Sequential substitutions in a nanobody against a heavy-metal-associated domain

The target is the heavy-metal-associated domain-containing protein from Cytobacillus.

Target sequence: MSETTLHIKGMTCEKCVEAIENSLLAINGVERALVDLNEETAVVQYDQNQVKEQQLKDAVQNTGYQLGQ

Starting nanobody, with both chains numbered sequentially: QVQLVESGGGLVQAGGTLKLSCAASGSIEDFHRMAWYRQAPGKQRELVASIYKLGSTSYADSVKGRFTISKDNAENTLYLRMNSLKPEDTAVYYCKALDQEDKLYEDYWGQGTQVTVSS

Structure prediction before any mutation:
Amino acid sequence: MSETTLHIKGMTCEKCVEAIENSLLAINGVERALVDLNEETAVVQYDQNQVKEQQLKDAVQNTGYQLGQ
Amino acid sequence: QVQLVESGGGLVQAGGTLKLSCAASGSIEDFHRMAWYRQAPGKQRELVASIYKLGSTSYADSVKGRFTISKDNAENTLYLRMNSLKPEDTAVYYCKALDQEDKLYEDYWGQGTQVTVSS
Repeated sequence: MSETTLHIKGMTCEKCVEAIENSLLAINGVERALVDLNEETAVVQYDQNQVKEQQLKDAVQNTGYQLGQ
Repeated sequence: QVQLVESGGGLVQAGGTLKLSCAASGSIEDFHRMAWYRQAPGKQRELVASIYKLGSTSYADSVKGRFTISKDNAENTLYLRMNSLKPEDTAVYYCKALDQEDKLYEDYWGQGTQVTVSS
């Protein structure tokens, strides 16, 4: 089980949080996804044998938000 | 510590309806998120539906339009109403709750209830 923190630009509302969490949690092997609106982060816990970090990044970008550094 | 107990599973013919319940031993009102997962034999556990503290919901594509997640804070119970059931819905269904307090979080899982849909 691995954990990564994604930085997400432009999160301004509670609906953004839910959209991003739902997109990440839909990936089989993602155990937990918690978005913090104030810190503009998503902390993701996932099984690295099932999920690669690029899949997490793609899921966030498919919601329409840009990743930061 | 909160305990979650699922009920309402069983054997049903395709096209049928079931309503699953997940009874919590404590208050569910402050949970960040509650969800239903399912696991068929030999397959990975997958997210079916989720409901947020304030009531917004999300569904897996495979169940949209057929399943409805809901909760009753006064009864401390999460529900999953399943309509138009298909054999591919056959699985053990698990209730999950995520309790978040600041930067601390706890996952609670039920033990599961079997749903079997015959053709």

The structures and the effects on binding described here all come from a prediction model's assessment of the interface; none has been measured.

1. The first trial combines the substitutions Arg33Ala in CDR1 and Tyr52Trp in CDR2, and the variant underperforms the starting design in silico. In that design, binder Arg33 hydrogen-bonds to target Asn22 and packs against target Leu25, both on a helix. Binder Tyr52 lies against Glu18 and Glu21 of the same helix and hydrogen-bonds to Glu21. The variant has no reliably modelled placement, so its new contacts cannot be read. Alanine has no side-chain polar group with which to replace arginine's hydrogen bond, which may contribute to the loss, but the pair does not show which substitution matters more. The starting design remains the parent.

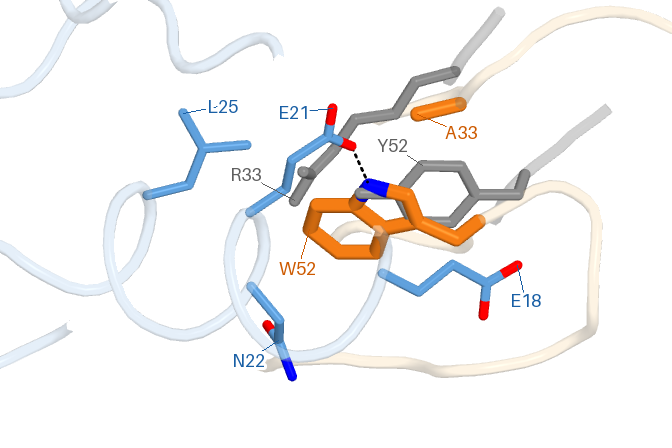
Close-up of Arg33Ala and Tyr52Trp with target residues Glu18, Glu21, Asn22 and Leu25; the old side chains are gray, the new ones orange and the target's residues blue. Only one of the repeated predictions is pictured each time, with dashes for its possible hydrogen bonds; only those that persist from model to model count as bonds in the text.

2. Trial 2 introduces Tyr52Ala and Ser56Thr, both in CDR2, and the modelled interface improves. Tyr52 had packed on target Glu18 and Glu21 and hydrogen-bonded to Glu21; Ala52 keeps only the packing on Glu18. Ser56 had a hydrogen bond to Glu18, and Thr56 retains one while adding a backbone hydrogen bond and packing to the same residue. Nearby, binder Leu54 now packs on Glu14 and forms backbone hydrogen bonds to Lys15 and Glu18, while Ser50 loses its hydrogen bond to Asn22. Threonine's extra methyl group probably helps it pack on Glu18, though the two substitutions are not separated. Both are carried forward in the new parent.

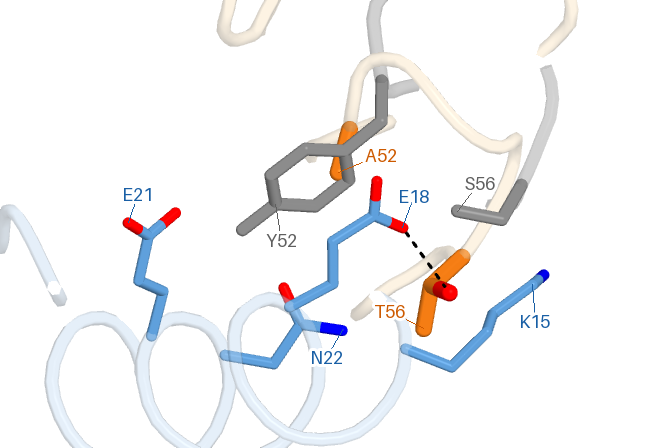
Close-up of Tyr52Ala and Ser56Thr with target residues Lys15, Glu18, Glu21 and Asn22.

3. Trial 3 pairs Arg33Leu in CDR1 with Tyr105Val in CDR3, and predicted affinity is much lower than the parent's. In the parent, Arg33 makes a salt bridge with target Glu21, hydrogen-bonds to Asn22 and packs on Leu25. Tyr105 reaches the target's strands, hydrogen-bonding to Arg32 and Gln45 and packing on Arg32 and Leu34. No dependable pose is available for the variant. Leucine is uncharged and valine has no hydroxyl, so neither can restore the polar contacts of the residue it replaces; this is a plausible reason for the large drop, without apportioning it. The parent is unchanged.

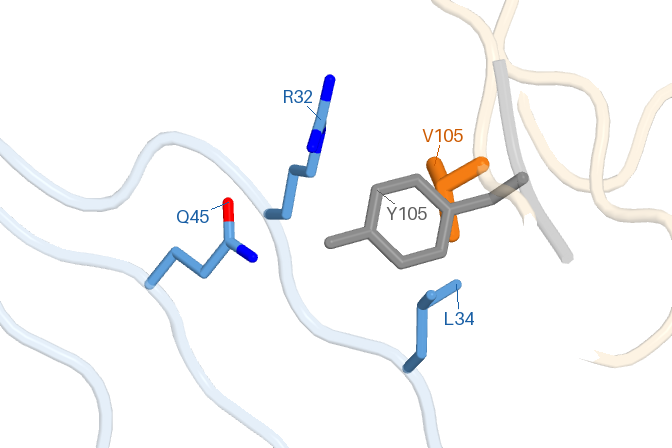
Close-up of Tyr105Val with target residues Arg32, Leu34 and Gln45.

4. Trial 4 makes two CDR3 substitutions, Leu98Pro and Tyr105Val, and the result is far inferior by the score. Leu98 packs on target Arg32 in the parent, close to where Tyr105 packs on Arg32 and Leu34 and hydrogen-bonds to Arg32 and Gln45. The model does not place the variant with confidence. Valine is smaller than tyrosine and cannot hydrogen-bond through its side chain, which may account for part of the deficit. Proline also restricts the backbone, so its share remains open. The parent stands.

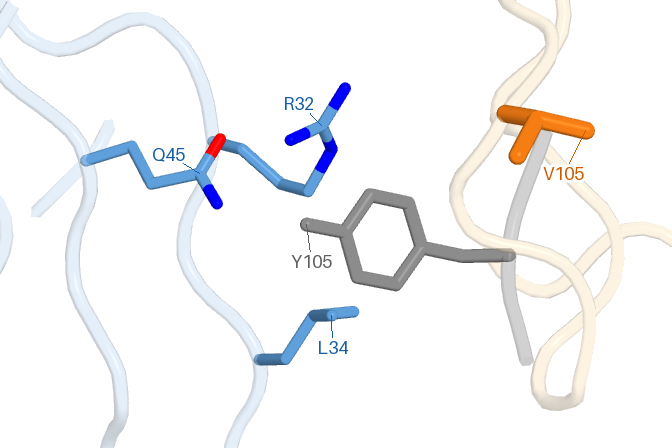
Close-up of Tyr105Val, with the variant laid onto the earlier design's pose, and target residues Arg32, Leu34 and Gln45.

5. Trial 5 tests Leu54Thr in CDR2 alone, and the variant is inferior to the parent by the score. Leu54 packs on Glu14, Lys15 and Glu18 of the target helix, and its backbone hydrogen-bonds to Lys15 and Glu18. The replacement yields no pose firm enough to show whether any of this survives. Threonine is smaller and more polar than leucine, so it probably packs less well against the carbon-rich parts of these long side chains. As the only substitution, it accounts for the whole predicted loss. Leu54 is retained.

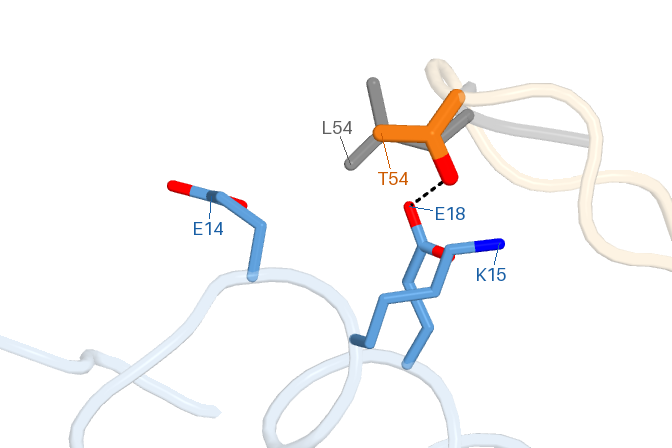
Close-up of Leu54Thr with target residues Glu14, Lys15 and Glu18.

6. Trial 6 joins Thr57Ser in CDR2 to Asp107Glu in CDR3, and the modelled interface deteriorates. Thr57 has only marginal contact with target Asn22. Asp107 is more engaged: it forms a salt bridge with Arg32, although the like charge of Glu31 is close by. The variant's own contacts are not resolved with confidence. Glutamate keeps the negative charge but is longer, and may fit less well between a favourable and an unfavourable neighbour. The serine could also contribute, so the cause stays uncertain. The parent is kept.

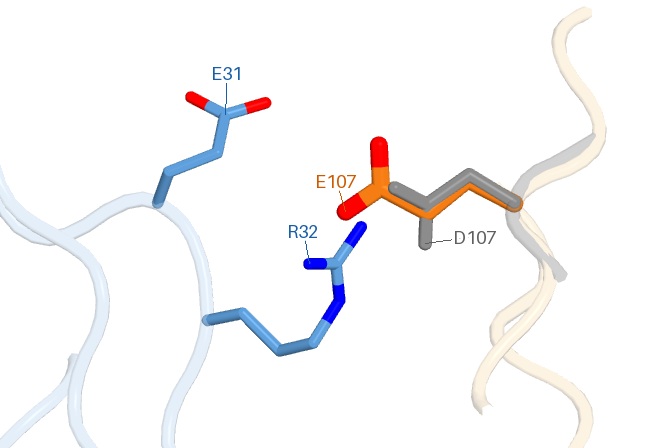
Close-up of Asp107Glu, with the variant laid onto the earlier design's pose, and target residues Glu31 and Arg32.

7. Trial 7 brings in Ser50Arg in CDR2 and Tyr105Lys in CDR3, and the variant falls far behind the parent in silico. Ser50 lies at the margin of the interface, near target Asn22. Tyr105 packs on Arg32 and Leu34 and hydrogen-bonds to Arg32 and Gln45. No trustworthy arrangement is predicted after the change. Lysine would put a positive charge where the parent's tyrosine meets positively charged Arg32, a likely source of repulsion, while the effect of the much larger residue at position 50 cannot be separated. Neither substitution is carried forward.

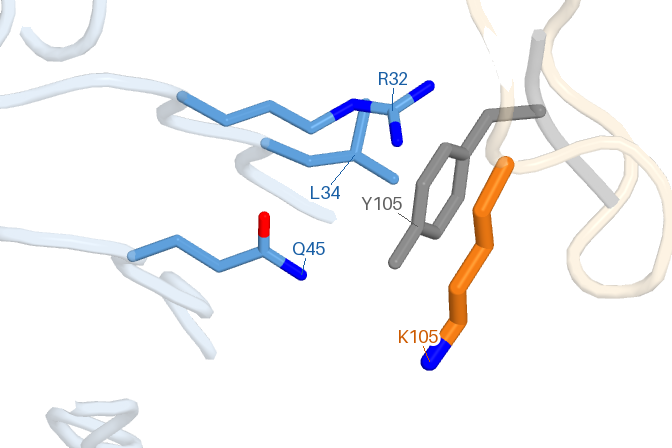
Close-up of Tyr105Lys with target residues Arg32, Leu34 and Gln45.

8. Trial 8 replaces two residues facing the helix, with Arg33Gln in CDR1 and Ala52His in CDR2, and predicted affinity is much lower. Arg33 holds target Glu21 by a salt bridge, hydrogen-bonds to Asn22 and packs on Leu25; Ala52 makes a small packing contact with Glu18. The new side chains have no reliable modelled position. Glutamine is polar but neutral, so it cannot form the salt bridge to Glu21, which may explain some of the loss. Whether histidine at position 52 is harmful in itself is not shown. The parent remains in place.

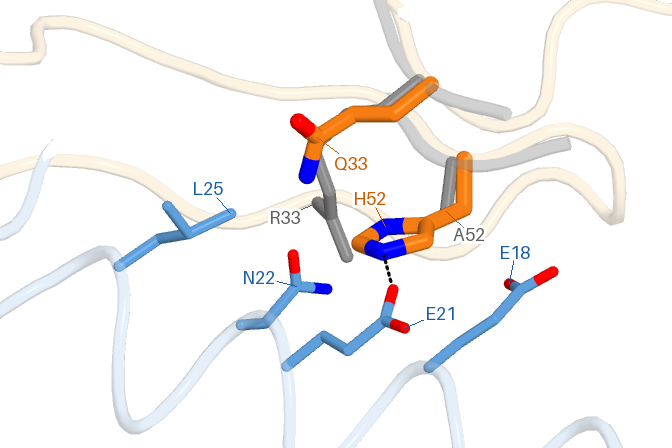
Close-up of Arg33Gln and Ala52His with target residues Glu18, Glu21, Asn22 and Leu25.

9. Trial 9 combines His32Asn in CDR1 with Leu54Lys in CDR2, and the modelled interface deteriorates greatly. His32 hydrogen-bonds to target Glu21 and packs on it. Leu54 packs on Glu14, Lys15 and Glu18, with backbone hydrogen bonds to the last two. The variant lacks a confident placement. A lysine beside two glutamates might look attractive, but it would also sit near the positive charge of Lys15 and give up leucine's nonpolar surface. That may outweigh any gain, although the asparagine may be equally to blame. The parent is unaltered.

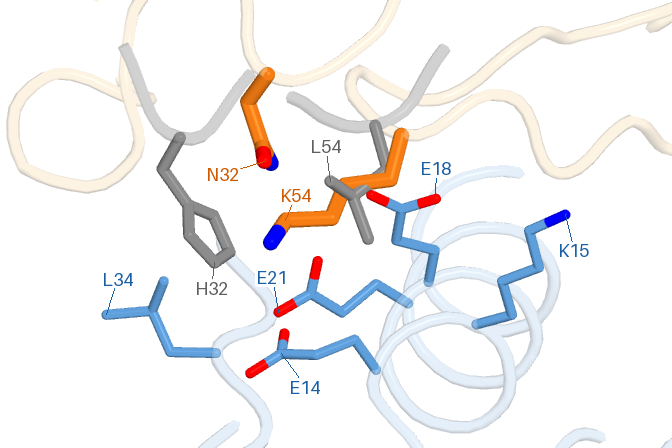
Close-up of His32Asn and Leu54Lys with target residues Glu14, Lys15, Glu18, Glu21 and Leu34.

10. Trial 10 consists of Asp107Ser in CDR3 alone, and the variant is far inferior to the parent by the score. Asp107 forms a salt bridge with target Arg32, with Glu31 nearby. The serine variant's contacts cannot be read with confidence, but serine carries no charge and so cannot form that salt bridge. Its loss is the likeliest explanation, and it seems to outweigh any relief from the proximity of Glu31. Here the large predicted penalty belongs to position 107 alone. Asp107 stays.

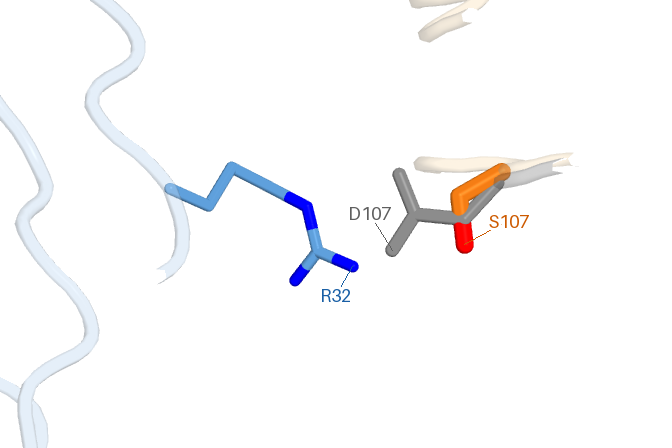
Close-up of Asp107Ser, with the variant laid onto the earlier design's pose, and target residue Arg32.

11. Trial 11 sets Leu54Gln in CDR2 alongside Tyr105Pro in CDR3, and the pair strongly underperforms in silico. The parent's Leu54 packs on Glu14, Lys15 and Glu18 on the target helix, while Tyr105 packs on Arg32 and Leu34 and hydrogen-bonds to Arg32 and Gln45 on the strands. The prediction offers no firm pose for the replacements. Proline has neither the aromatic ring nor the hydroxyl of tyrosine, so contacts with the strands probably weaken; glutamine's contribution is not isolated. The parent is retained.

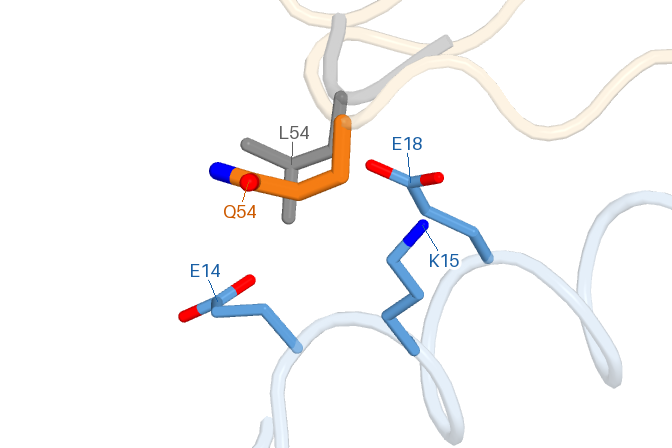
Close-up of Leu54Gln with target residues Glu14, Lys15 and Glu18.

12. Trial 12 makes Arg33Asn in CDR1 and Thr56Arg in CDR2, and predicted affinity is far lower. Arg33 bridges to target Glu21, hydrogen-bonds to Asn22 and packs on Leu25. Thr56 packs on Glu18 and hydrogen-bonds to it through both side chain and backbone. The variant is not confidently docked. Asparagine is shorter and uncharged, so the salt bridge to Glu21 is unavailable, a probable part of the loss. The new arginine at position 56 could in principle attract Glu18, but any such benefit does not rescue the pair. The parent carries on.

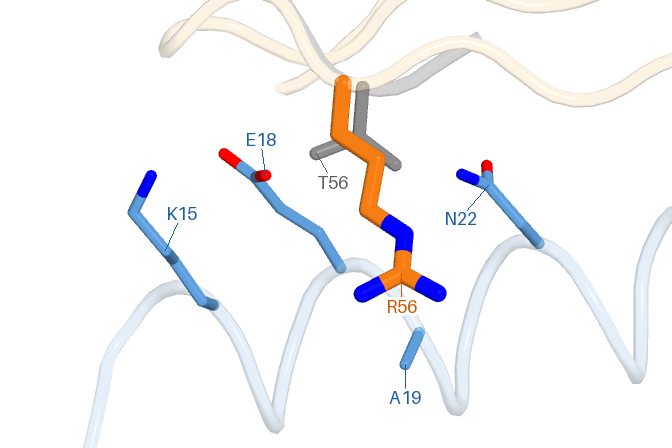
Close-up of Thr56Arg with target residues Lys15, Glu18, Ala19 and Asn22.

13. Trial 13 makes the single substitution Ser58Leu at the end of CDR2, and the variant outperforms the parent in silico by a wide margin. Ser58 packs only on target Asn22. Leu58 keeps that contact and extends to Leu25 and Ala26, nonpolar residues on the same helix. Framework residue Leu47 gives up its packing on Leu25 in exchange. The larger hydrophobic side chain probably suits this nonpolar patch better than a small polar one, and the gain is attributable to this position alone. Leu58 enters the new parent.

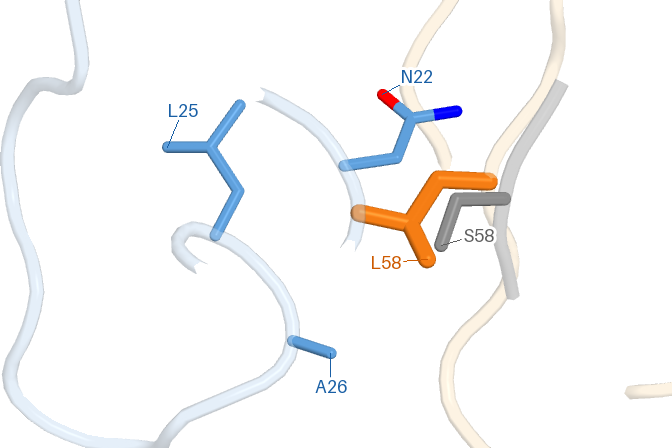
Close-up of Ser58Leu with target residues Asn22, Leu25 and Ala26.

14. Trial 14 examines Tyr105Leu in CDR3 without a partner, and the modelled interface is worse than the parent's. This time the variant's contacts can be read. Tyr105 packs on target Arg32 and Leu34 and hydrogen-bonds to Arg32; Leu105 preserves the packing on both residues but loses the hydrogen bond. Leucine's side chain is nonpolar, so the missing polar contact is the simplest explanation for the decline. Hydrophobic contact alone appears insufficient here. Tyr105 is kept.

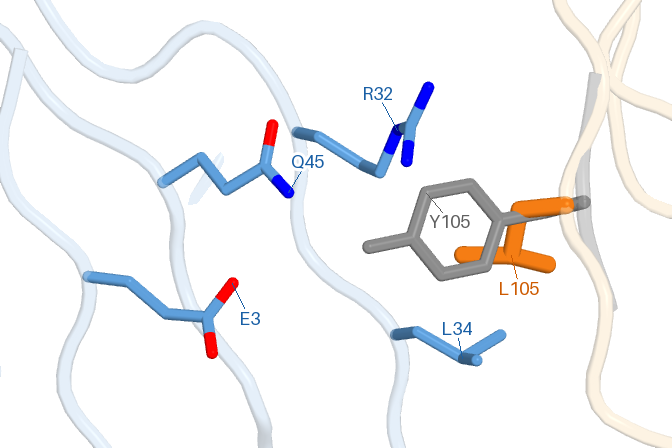
Close-up of Tyr105Leu with target residues Glu3, Arg32, Leu34 and Gln45.

15. Trial 15 couples Arg33Gly in CDR1 with Leu54Phe in CDR2, and the result is far inferior by the score. Arg33 makes its salt bridge with target Glu21, hydrogen-bonds to Asn22 and packs on Leu25. Leu54 packs on Glu14, Lys15 and Glu18, and its backbone hydrogen-bonds to Glu18. No settled pose emerges for the variant. Glycine removes the whole arginine side chain and with it those interactions, which probably costs a good deal. Phenylalanine is hydrophobic like leucine but bulkier, and its separate effect is unknown. The parent does not change.

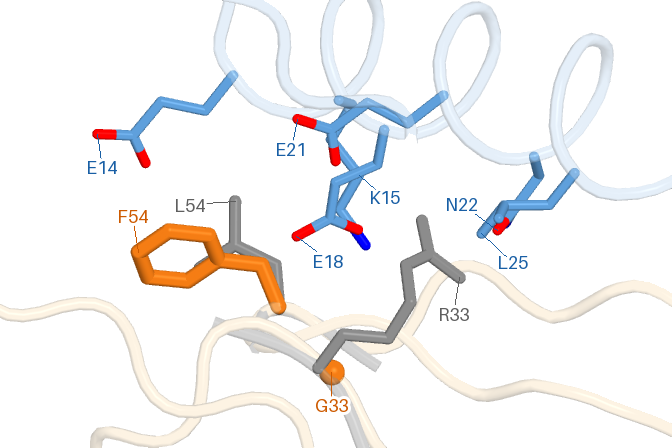
Close-up of Arg33Gly and Leu54Phe with target residues Glu14, Lys15, Glu18, Glu21, Asn22 and Leu25.

16. Trial 16 introduces Lys53Arg in CDR2 and Gln100Leu in CDR3, and the variant is superior to the parent by the score. Lys53 is only peripherally in contact with target Glu18, whereas Arg53 forms a backbone hydrogen bond to it. Gln100 has slight contact with Leu34, against which Leu100 now packs. Binder Lys96 also comes close to the like charge of Arg32, an apparent drawback that does not cancel the gain. Leucine's nonpolar side chain is a natural match for Leu34, but the improvement cannot be assigned to either substitution. Both pass into the new parent.

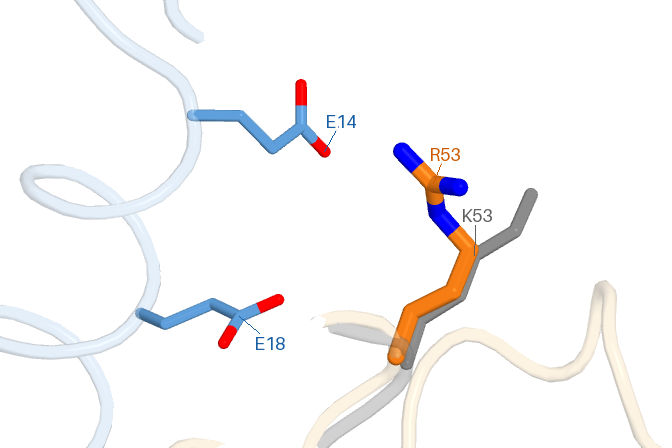
Close-up of Lys53Arg with target residues Glu14 and Glu18.

17. Trial 17 combines His32Phe in CDR1 with Asp107His in CDR3, and the variant greatly underperforms the parent in silico. His32 hydrogen-bonds to target Glu21 and packs on it; Asp107 forms a salt bridge with Arg32. The model gives no secure placement for the replacements. Phenylalanine cannot hydrogen-bond through its side chain, and histidine lacks aspartate's negative charge, so both polar links are probably weakened. Their shares cannot be told apart. The parent is again retained.

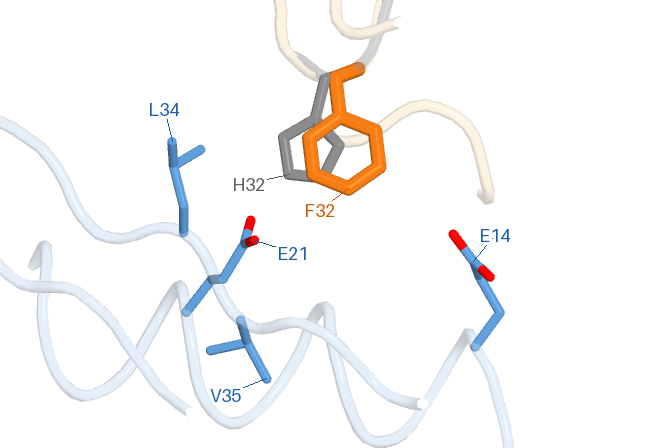
Close-up of His32Phe, with the variant laid onto the earlier design's pose, and target residues Glu14, Glu21, Leu34 and Val35.

The best design overall is the parent established in trial 16. It carries Tyr52Ala, Lys53Arg, Ser56Thr, Ser58Leu and Gln100Leu, and its predicted interface is far superior to that of the starting nanobody.

Final sequence: QVQLVESGGGLVQAGGTLKLSCAASGSIEDFHRMAWYRQAPGKQRELVASIARLGTTLYADSVKGRFTISKDNAENTLYLRMNSLKPEDTAVYYCKALDLEDKLYEDYWGQGTQVTVSS

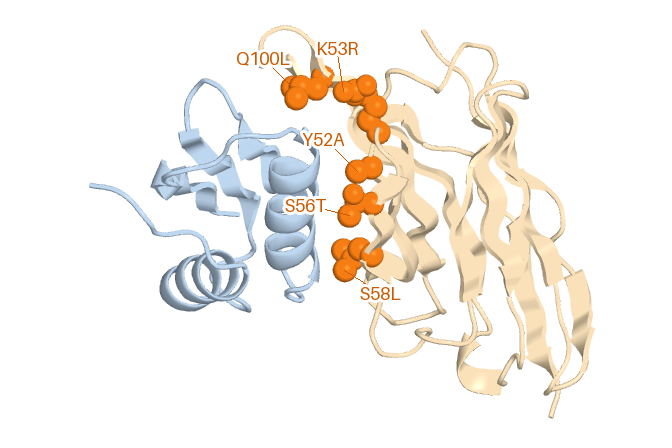
The whole final complex, with the target pale blue, the binder pale orange and the side chains that differ from the start shown as orange spheres.

Taken together, the predictions favor a binder that matches two different surfaces of this target. On the helix, the clearest preference is for a sizeable hydrophobic side chain at binder position 58, where leucine covers Asn22, Leu25 and Ala26. Leucine is also favored at position 54, against Glu14, Lys15 and Glu18: threonine alone is worse, while lysine, glutamine and phenylalanine fail only in combinations. A small residue at position 52 and threonine at position 56 belong to a successful pair, so their separate merits remain unproven.

Arginine at position 33 suits the acidic and polar pair Glu21 and Asn22. Every variant losing it scores worse, but each also carries a second substitution, so its importance is likely rather than isolated. The same caution applies to His32, which contacts Glu21.

On the strands, position 105 favors tyrosine, which combines packing on Arg32 and Leu34 with hydrogen bonding; leucine alone keeps the packing and still loses ground. Position 107 calls for a negative charge opposite Arg32, and aspartate is the best residue tried. Leucine at position 100 is compatible with Leu34, although its gain is shared with arginine at position 53. The predictions advise against removing the charge at position 107 or relying on hydrophobic contact alone at position 105. They also give reason for caution about placing a positive charge next to Arg32.